The target is nicotinamide-nucleotide amidohydrolase PncC.

Target sequence: MDTEVIASAERTLALYRERKMTIATVESCTGGLVAGALTEIPGSSEVVDRGFVTYSNAAKMALVGVSAEVLEAHGAVSRETAEAMARGAQERAGVSAAVAITGVAGPGGGSAAKPVGLVHFAAARSGKTLHREKRFGDLGRAEIRRRSVLEALDLLREIAS

Starting binder sequence: MPSELDRLYREADESLRRFRPEEADPEDQEDFVGDMLRLLLRIFRANRGRFSPAERRAMRRIRRAARRGAAPLMAAFREFLRIAR

Backbone model:
């Protein structure tokens, strides 16, 4: 596990522990790496409740309640889908905050409108939703996923503040 | 000066060049198919539906091919662009 990722996970857990808040993750392109980074830290179970991995559109609907209408109108890699994923995970898990990640990590994926390296992030807390869009470029699947983990952790810290 | 339709044709061509179905995860393939169908609708609207019978047949072939997956859709879309441009 990358040292920068571990440090970011430690800061995130420390903040949530101080605030007596809990976390759920819902991950598409990162495949569980955000949850993995958080759970690498001993004692993370006090903060981290669960993680969802929603690779398919069917999983997004079934696990975290993303509507068919949102997926049809905007696709899986979109602000609207990221926000729906985060809200759904937060509601279903009954946690203080949830973070969602959906994007095109590559290889071979992407279109002109949604190129490899496009990643949408959302975080949901009661009555509040945050969104970030990053266009990392075609840095390679591993690097896009690594940067996505860092961004998701940063967004979790932002929504708790 | 390129028209909106010309820009959409270039977007389609670039997307077809970028996407590699044999390397893409199933989610990426599913999202690509959806994106290309939405682009086709934008093309149809930009030309106010003013397409030849051959072009309309090619558009229908794209929609049918989408049900079979990204690679068949791409082949049908390339043929449409060849006819329309």
């Amino acid at each position: 596990m990358d040292t920068e990722v571990i440090a970011s996970a430690e800061r995130t857990l420390a903040l949530y522990r101080e605030r007596k808040m809990t976390i759920a993750t819902v991950e598409s392109c990162t495949g569980g790496l955000v949850a993995g980074a958080l759970t690498e830290i001993p004692g993370s179970s006090e903060v981290v409740d669960r993680g969802f991995v929603t690779y398919s559109n069917a999983a997004k609907m079934a696990l975290v309640g993303v509507s068919a209408e949102v997926l049809e109108a905007h696709g899986a890699v979109s602000r609207e889908t990221a926000e729906a994923m985060a809200r759904g995970a937060q509601e279903r898990a009954g946690v203080s905050a949830a973070v969602a990640i959906t994007g095109v990590a590559g290889p071979g994926g992407g279109s002109a409108a949604k190129p490899v390296g496009l990643v949408h992030f959302a975080a949901a807390r009661s009555g509040k939703t945050l969104h970030r869009e990053k266009r990392f470029g075609d840095l390679g699947r591993a690097e896009i996923r690594r940067r996505s983990v860092l961004e998701a952790l940063d967004l979790l810290r932002e929504i708790a503040s | 000066m390129p028209s909106e339709l010309d820009r959409l044709y270039r977007e389609a061509d670039e997307s077809l060049r970028r996407f590699r179905p044999e390397e893409a995860d199933p989610e990426d393939q599913e999202d690509f198919v959806g994106d290309m169908l939405r682009l086709l609708l934008r093309i149809f609207r930009a030309n106010r539906g003013r397409f030849s019978p051959a072009e309309r047949r090619a558009m229908r072939r794209i929609r049918r091919a989408a049900r079979r997956g990204a690679a068949p859709l791409m082949a049908a879309f390339r043929e449409f662009l060849r006819i329309a441009r």

Every structure and binding outcome here is computed rather than measured.

Would the binder mutations Arg20→Ser and Ala24→Phe hurt how it sticks to the target?

Prediction: Yes, badly. In the starting design, loop residue Arg20 lies against target Gly108, their backbones hydrogen-bonded, while binder Ala24 grazes the same target loop. A phenyl ring may be too bulky there, but the variant cannot be placed reliably, and neither mutation can be blamed alone. The starting design remains the parent, on which the next step builds.

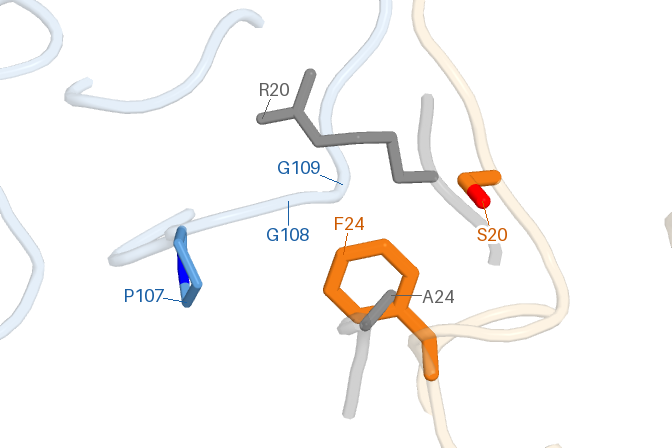
Ala24→Phe and Arg20→Ser near target Pro107, Gly108 and Gly109, with old side chains gray, new ones orange and target residues blue. Dashes in these pictures mark polar contacts in a single prediction; the discussion ignores those that don't recur across predictions.

Is the variant with Arg18→Lys and Asp28→Ser better, worse or a tie?

Prediction: A tie, so the parent stays. Lys18, in the binder's first helix, keeps the charge and only brushes the target. Ser28, in the second, touches target Gly109 as aspartate does. Binder Glu27 gains target Ala76 and Thr102, perhaps offsetting lost contacts with target Tyr55 and Gly108.

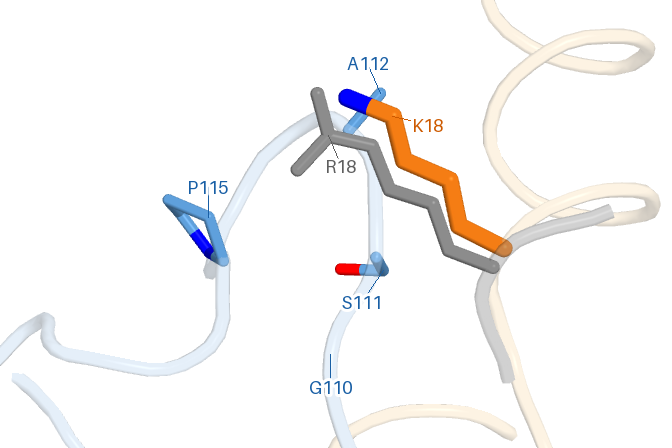
Arg18→Lys beside target Gly110, Ser111, Ala112 and Pro115.

Should the combination of Arg20→Pro, Asp25→Asn and Asp28→Leu be avoided?

Prediction: Yes, modelled binding drops. The binder's placement is uncertain, so any cause is inferred: proline restricts the backbone that bonds to target Gly108, and asparagine lacks the charge for a salt bridge to target Arg141.

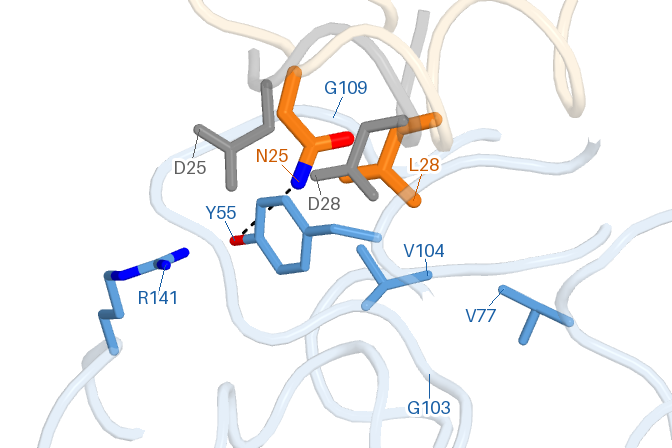
Asp28→Leu and Asp25→Asn near target Val104, Gly109 and Arg141.

Would Glu22→Asp, Glu27→Met and Glu30→Gln weaken the binder's hold?

Prediction: No, they should help, and this becomes the parent. In the second helix, Met27 keeps contact with target Tyr55 but gives up a hydrogen bond to target Ser28 and a salt bridge to target Lys60. Binder position 30 loses its hydrogen bond to target Asn57, and loop position 22 has no lasting contact either way. Methionine may suit the aromatic ring better, though the contacts do not really explain the gain.

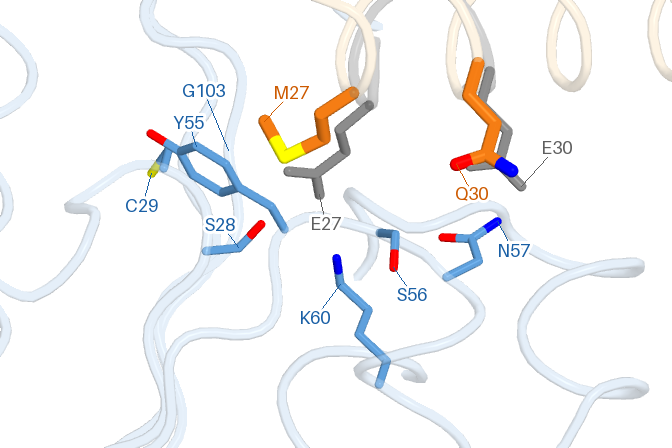
Glu27→Met and Glu30→Gln near target Ser28, Tyr55, Asn57 and Lys60.

Which tag fits Asp25→Ser: better, worse or tie?

Prediction: Worse, by a wide margin. The binder's loop aspartate forms a salt bridge with target Arg141, whereas serine finds no stable partner. Losing that charge pair probably matters in this parent, and binder Arg20 also sits less snugly against target Gly108.

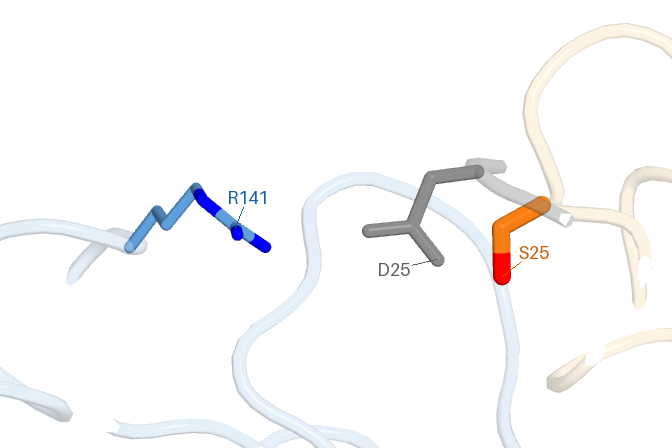
Asp25→Ser beside target Arg141.

Should Phe19→Met together with Glu23→Ile be avoided?

Prediction: No, the pair boosts computed binding and is carried forward. In the binder's loop, position 19 shifts from target Gly110 to Gly109, and position 23 from target Pro107 to Gly108. Binder Ala24 now meets that same Gly108, and binder Asp35 hydrogen-bonds to target Ser111, although the bridge to target Arg141 goes. These nonaromatic, hydrophobic side chains may fit the exposed glycine backbone better, but their effects cannot be separated.

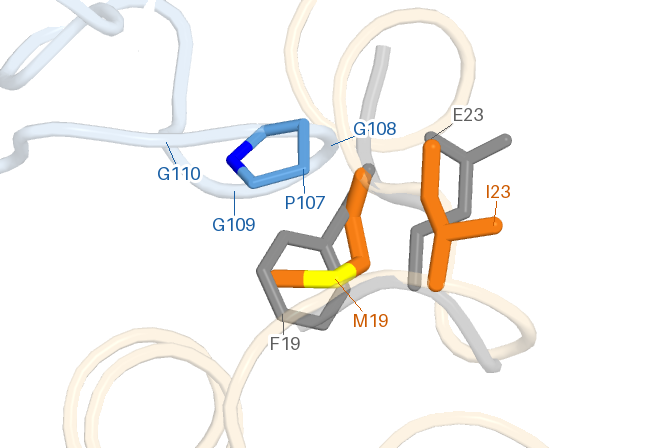
Phe19→Met and Glu23→Ile along target Pro107 through Gly110.

Would Glu11→Ile and Arg20→Val hurt binding?

Prediction: Yes, severely, and no dependable binding arrangement emerges. The parent's Glu11, in the first helix, only skims target Ala112 and Ala113, while its Arg20 bonds to target Gly108. Branched valine may distort that backbone pairing, though either mutation could be responsible.

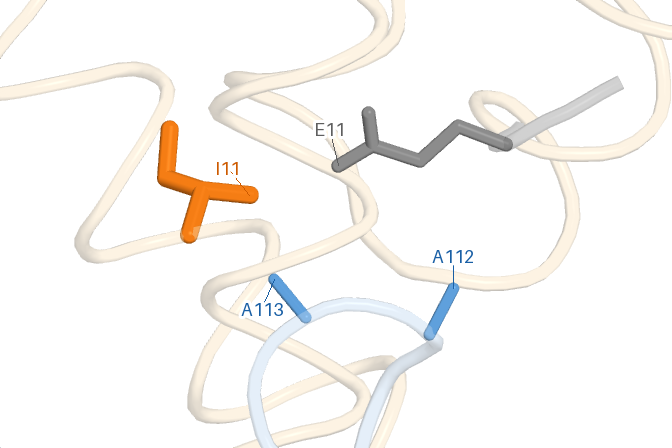
Glu11→Ile, overlaid on the parent's pose, near target Ala112 and Ala113.

Better, worse or tie: how do Ile23→Asp, Asp31→Tyr and Phe32→His fare together?

Prediction: Much worse, with no trustworthy placement. The parent's Ile23 and Phe32 rest on target Gly108 and Ser111, and its Asp31 hydrogen-bonds to the backbone of target Ala76. Making two hydrophobic contacts polar while swapping a small acid for a large ring plausibly spoils the fit.

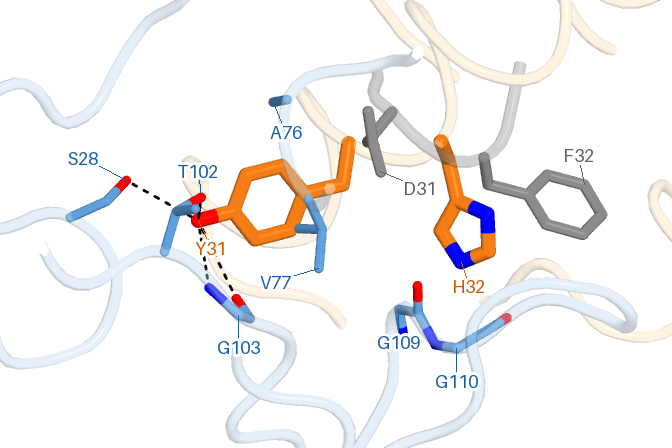
Asp31→Tyr and Phe32→His near target Ala76, Val77, Gly109 and Gly110.

Is Met19→Ser a mutation to avoid?

Prediction: Yes, expected binding drops sharply. Methionine covers target Gly109, which serine hardly reaches. Binder Arg18 and Arg20 also lose their hold on target Ser111 and Gly108, suggesting that a large side chain here supports the surrounding loop. New contacts from binder Arg38 to target Leu71 and His74 do not compensate.

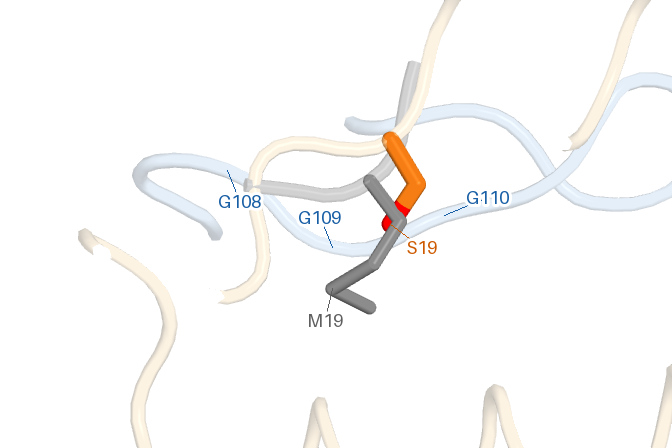
Met19→Ser beside target Gly108, Gly109 and Gly110.

Would Arg18→Gln, Asp28→Leu and Asp35→Trp hurt how the binder sticks?

Prediction: Yes, greatly, leaving its position unclear. The parent's Arg18 touches target Ser111, and its Asp28 makes only glancing contacts. Its Asp35, in the second helix, hydrogen-bonds to target Ser111 and pairs with target Lys114. Tryptophan cannot keep that salt bridge, which is one possible cause.

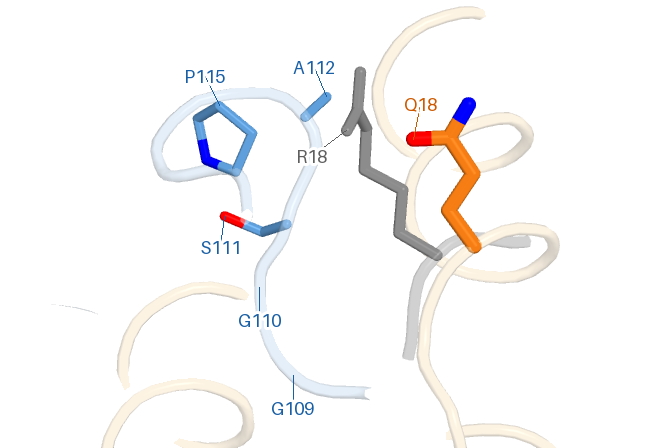
Arg18→Gln, overlaid on the parent's pose, near target Gly110, Ser111 and Ala112.

Does a step combining Ser15→Trp, Arg18→Phe and Phe32→Ser come out better, worse or tied?

Prediction: Far worse, without a reliable complex. All three parent residues contact target Ser111, and binder Ser15 also hydrogen-bonds to the backbone of target Ala112. Two rings on the first helix may crowd this spot, while serine on the second may leave a gap.

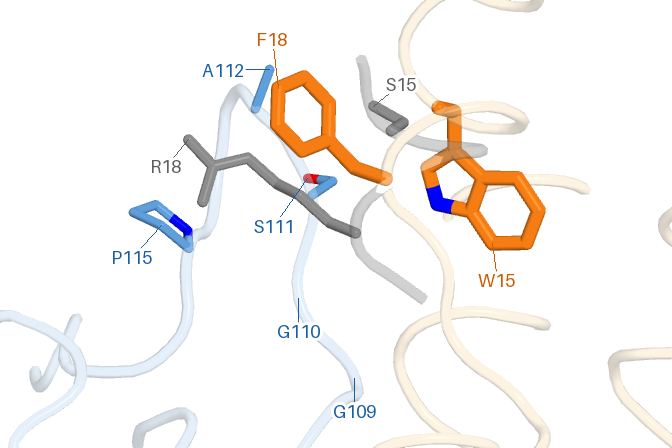
Arg18→Phe and Ser15→Trp near target Ser111, Ala112 and Pro115.

Should the set Glu11→Val, Ile23→Met and Arg38→Ile be avoided?

Prediction: Yes, modelled binding falls steeply. The parent's Glu11 is peripheral, its Ile23 meets target Gly108, and its Arg38, in the second helix, hydrogen-bonds to the backbone of target Glu72. An isoleucine side chain cannot make that bond, but with the variant's placement doubtful, the cause stays open.

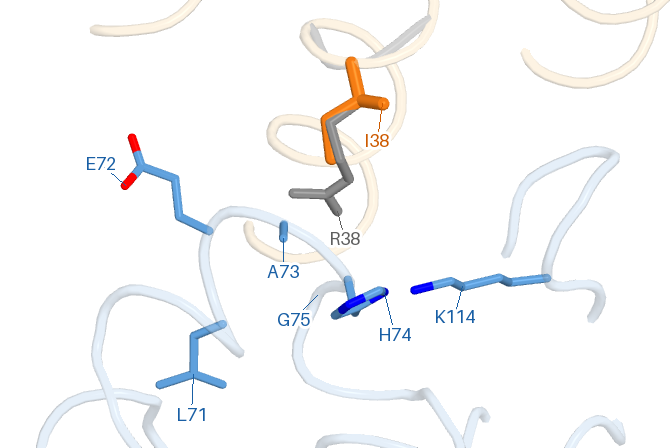
Arg38→Ile, overlaid on the parent's pose, near target Glu72, Ala73 and Lys114.

Would Asp28→Glu loosen the binder's grip?

Prediction: No, it likely has no real effect, and the parent stays. Where aspartate hardly engages, the longer glutamate reaches target Val104, hydrogen-bonds to the backbones of target Ala105 and Gly106, and pairs with target Arg141. Binder Asp35 loses its bond to target Ser111. That loss, or the cost of stripping water from a charge, may cancel the gains.

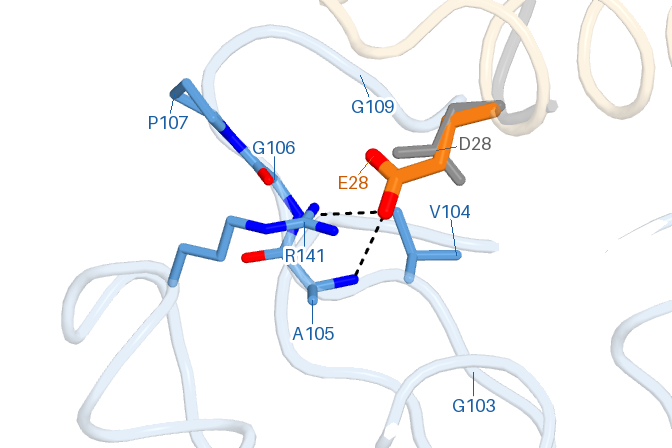
Asp28→Glu near target Val104, Ala105, Gly106 and Arg141.

How should Glu14→Tyr be tagged: better, worse or tie?

Prediction: Much worse. Both side chains lie against target Ala112 from the first helix, and binder Arg18 loses its contact with target Ser111. These modest differences do not explain so large a drop.

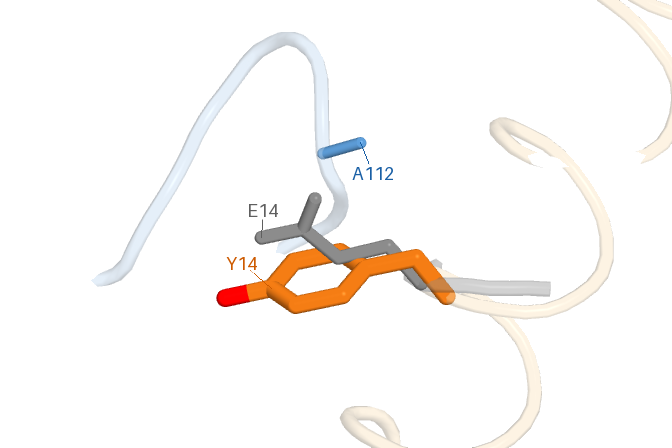
Glu14→Tyr beside target Ala112.

Is it best to avoid combining Met19→Gln, Asp31→Leu and Asp35→Thr?

Prediction: Yes, computed binding drops heavily. Binder Gln19 gains a hydrogen bond to the backbone of target Gly109, but removing the two acids forfeits bonds to target Ala76, Ser111 and Lys114. The binder shifts, and its Glu14, Arg18 and Arg20 lose interactions too. The acids may help anchor it, though this step does not isolate them.

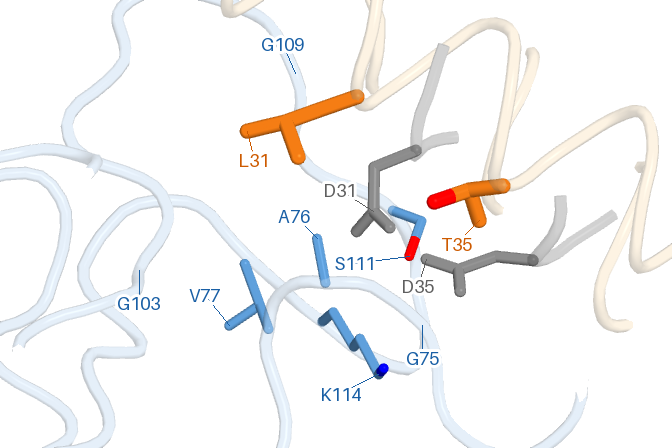
Asp31→Leu and Asp35→Thr near target Ala76, Ser111 and Lys114.

Would Asp31→Glu hurt binding to the target?

Prediction: No, it should help, and the variant becomes the parent. Aspartate hydrogen-bonds to the backbone of target Ala76. Glutamate keeps that bond, adds one to the backbone of target Val77, forms a salt bridge with target Lys114, and nestles against these residues and target Gly75. The extra methylene apparently lets the carboxylate reach backbone donors and a positive charge together.

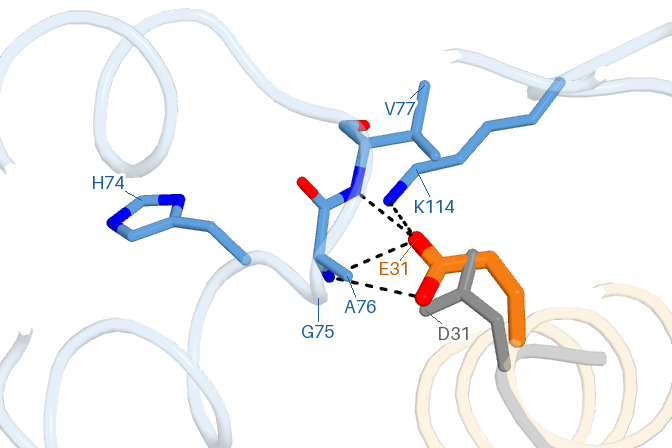
Asp31→Glu near target Gly75, Ala76, Val77 and Lys114.

Is the variant with Ser15→Phe, Met19→Glu and Arg38→Thr better, worse or a tie?

Prediction: Far worse, and it has no convincing placement. Phenylalanine cannot reproduce serine's hydrogen bond to target Ala112, glutamate puts a charge where methionine covers target Gly109, and threonine is probably too short to reach target Glu72. Any of these could contribute.

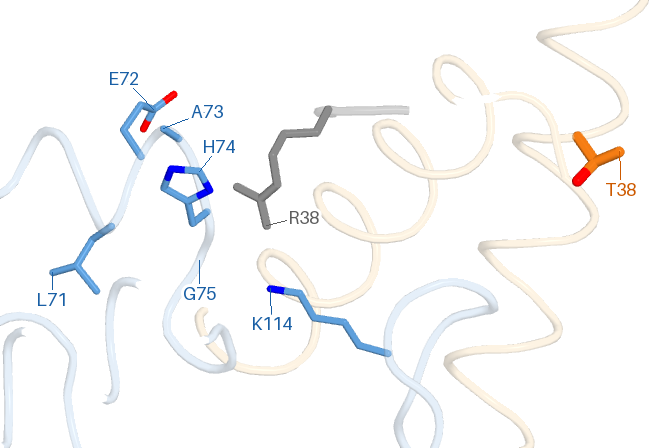
Arg38→Thr, overlaid on the parent's pose, near target Glu72, His74 and Lys114.

Should the combination of Ile23→Glu, Asp25→Pro and Met27→Phe be avoided?

Prediction: Not necessarily; it looks neutral, so the parent stays. Binder Pro25 settles against target Gly106 and Pro107, where aspartate makes little contact. Binder Phe27 keeps target Tyr55 and trades target Ser56 for Ala76 and Val77. Binder Glu23 has less contact with target Gly108 than isoleucine does, which may offset those gains.

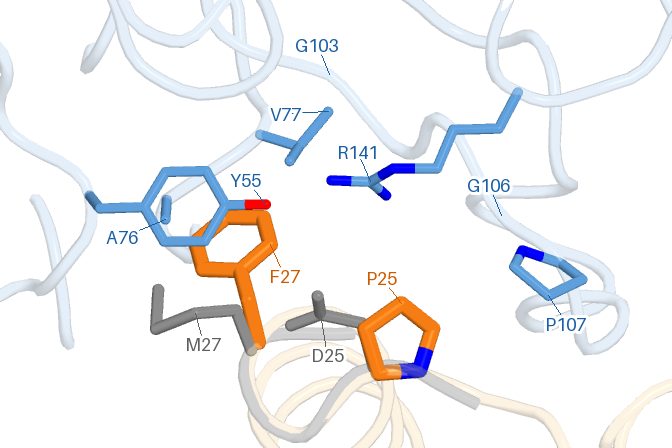
Met27→Phe and Asp25→Pro near target Tyr55, Ala76, Val77, Gly106 and Pro107.

Which design comes out best overall?

It carries Phe19→Met, Glu22→Asp, Glu23→Ile, Glu27→Met, Glu30→Gln and Asp31→Glu. It is predicted to bind far better than the start, with a confidently modelled interface.

Final sequence: MPSELDRLYREADESLRRMRPDIADPMDQQEFVGDMLRLLLRIFRANRGRFSPAERRAMRRIRRAARRGAAPLMAAFREFLRIAR

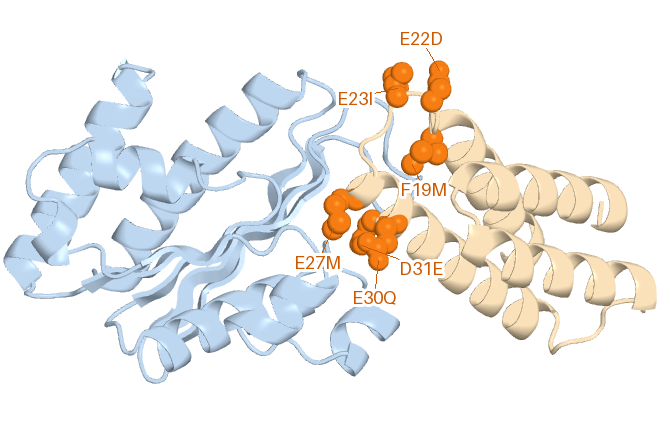
The final complex, with the target pale blue, the binder pale orange and mutated side chains as orange spheres.

What does this target want from a binder?

The predictions favor a close fit around the target loop from Gly108 to Ala112. The binder supplies hydrophobic side chains at Met19, Ile23 and Phe32, small ones at Ser15 and Ala24, contacts from Glu14 and Arg18, and a backbone hydrogen bond from Arg20.

They also favor acids at binder positions 31 and 35, facing target Lys114. Glutamate at 31, which reaches the backbone of target Ala76 and Val77, is the only gain traced to a single mutation. A hydrophobic residue at binder position 27 appears to suit target Tyr55, and binder Arg38 provides a long hydrogen-bond donor for the backbone of target Glu72.

The clearest things to avoid in the binder are serine at 19 and tyrosine at 14. Serine at 25 is also costly when it removes a bridge to target Arg141, although later designs manage without that bridge. Evidence from combined mutations argues, less firmly, against bulky rings at binder positions 15 and 24, against replacing its Arg20, Phe32 or Arg38, and against neutralizing its acids at 31 and 35. Extra contacts alone, as glutamate at 28 shows, need not improve predicted binding.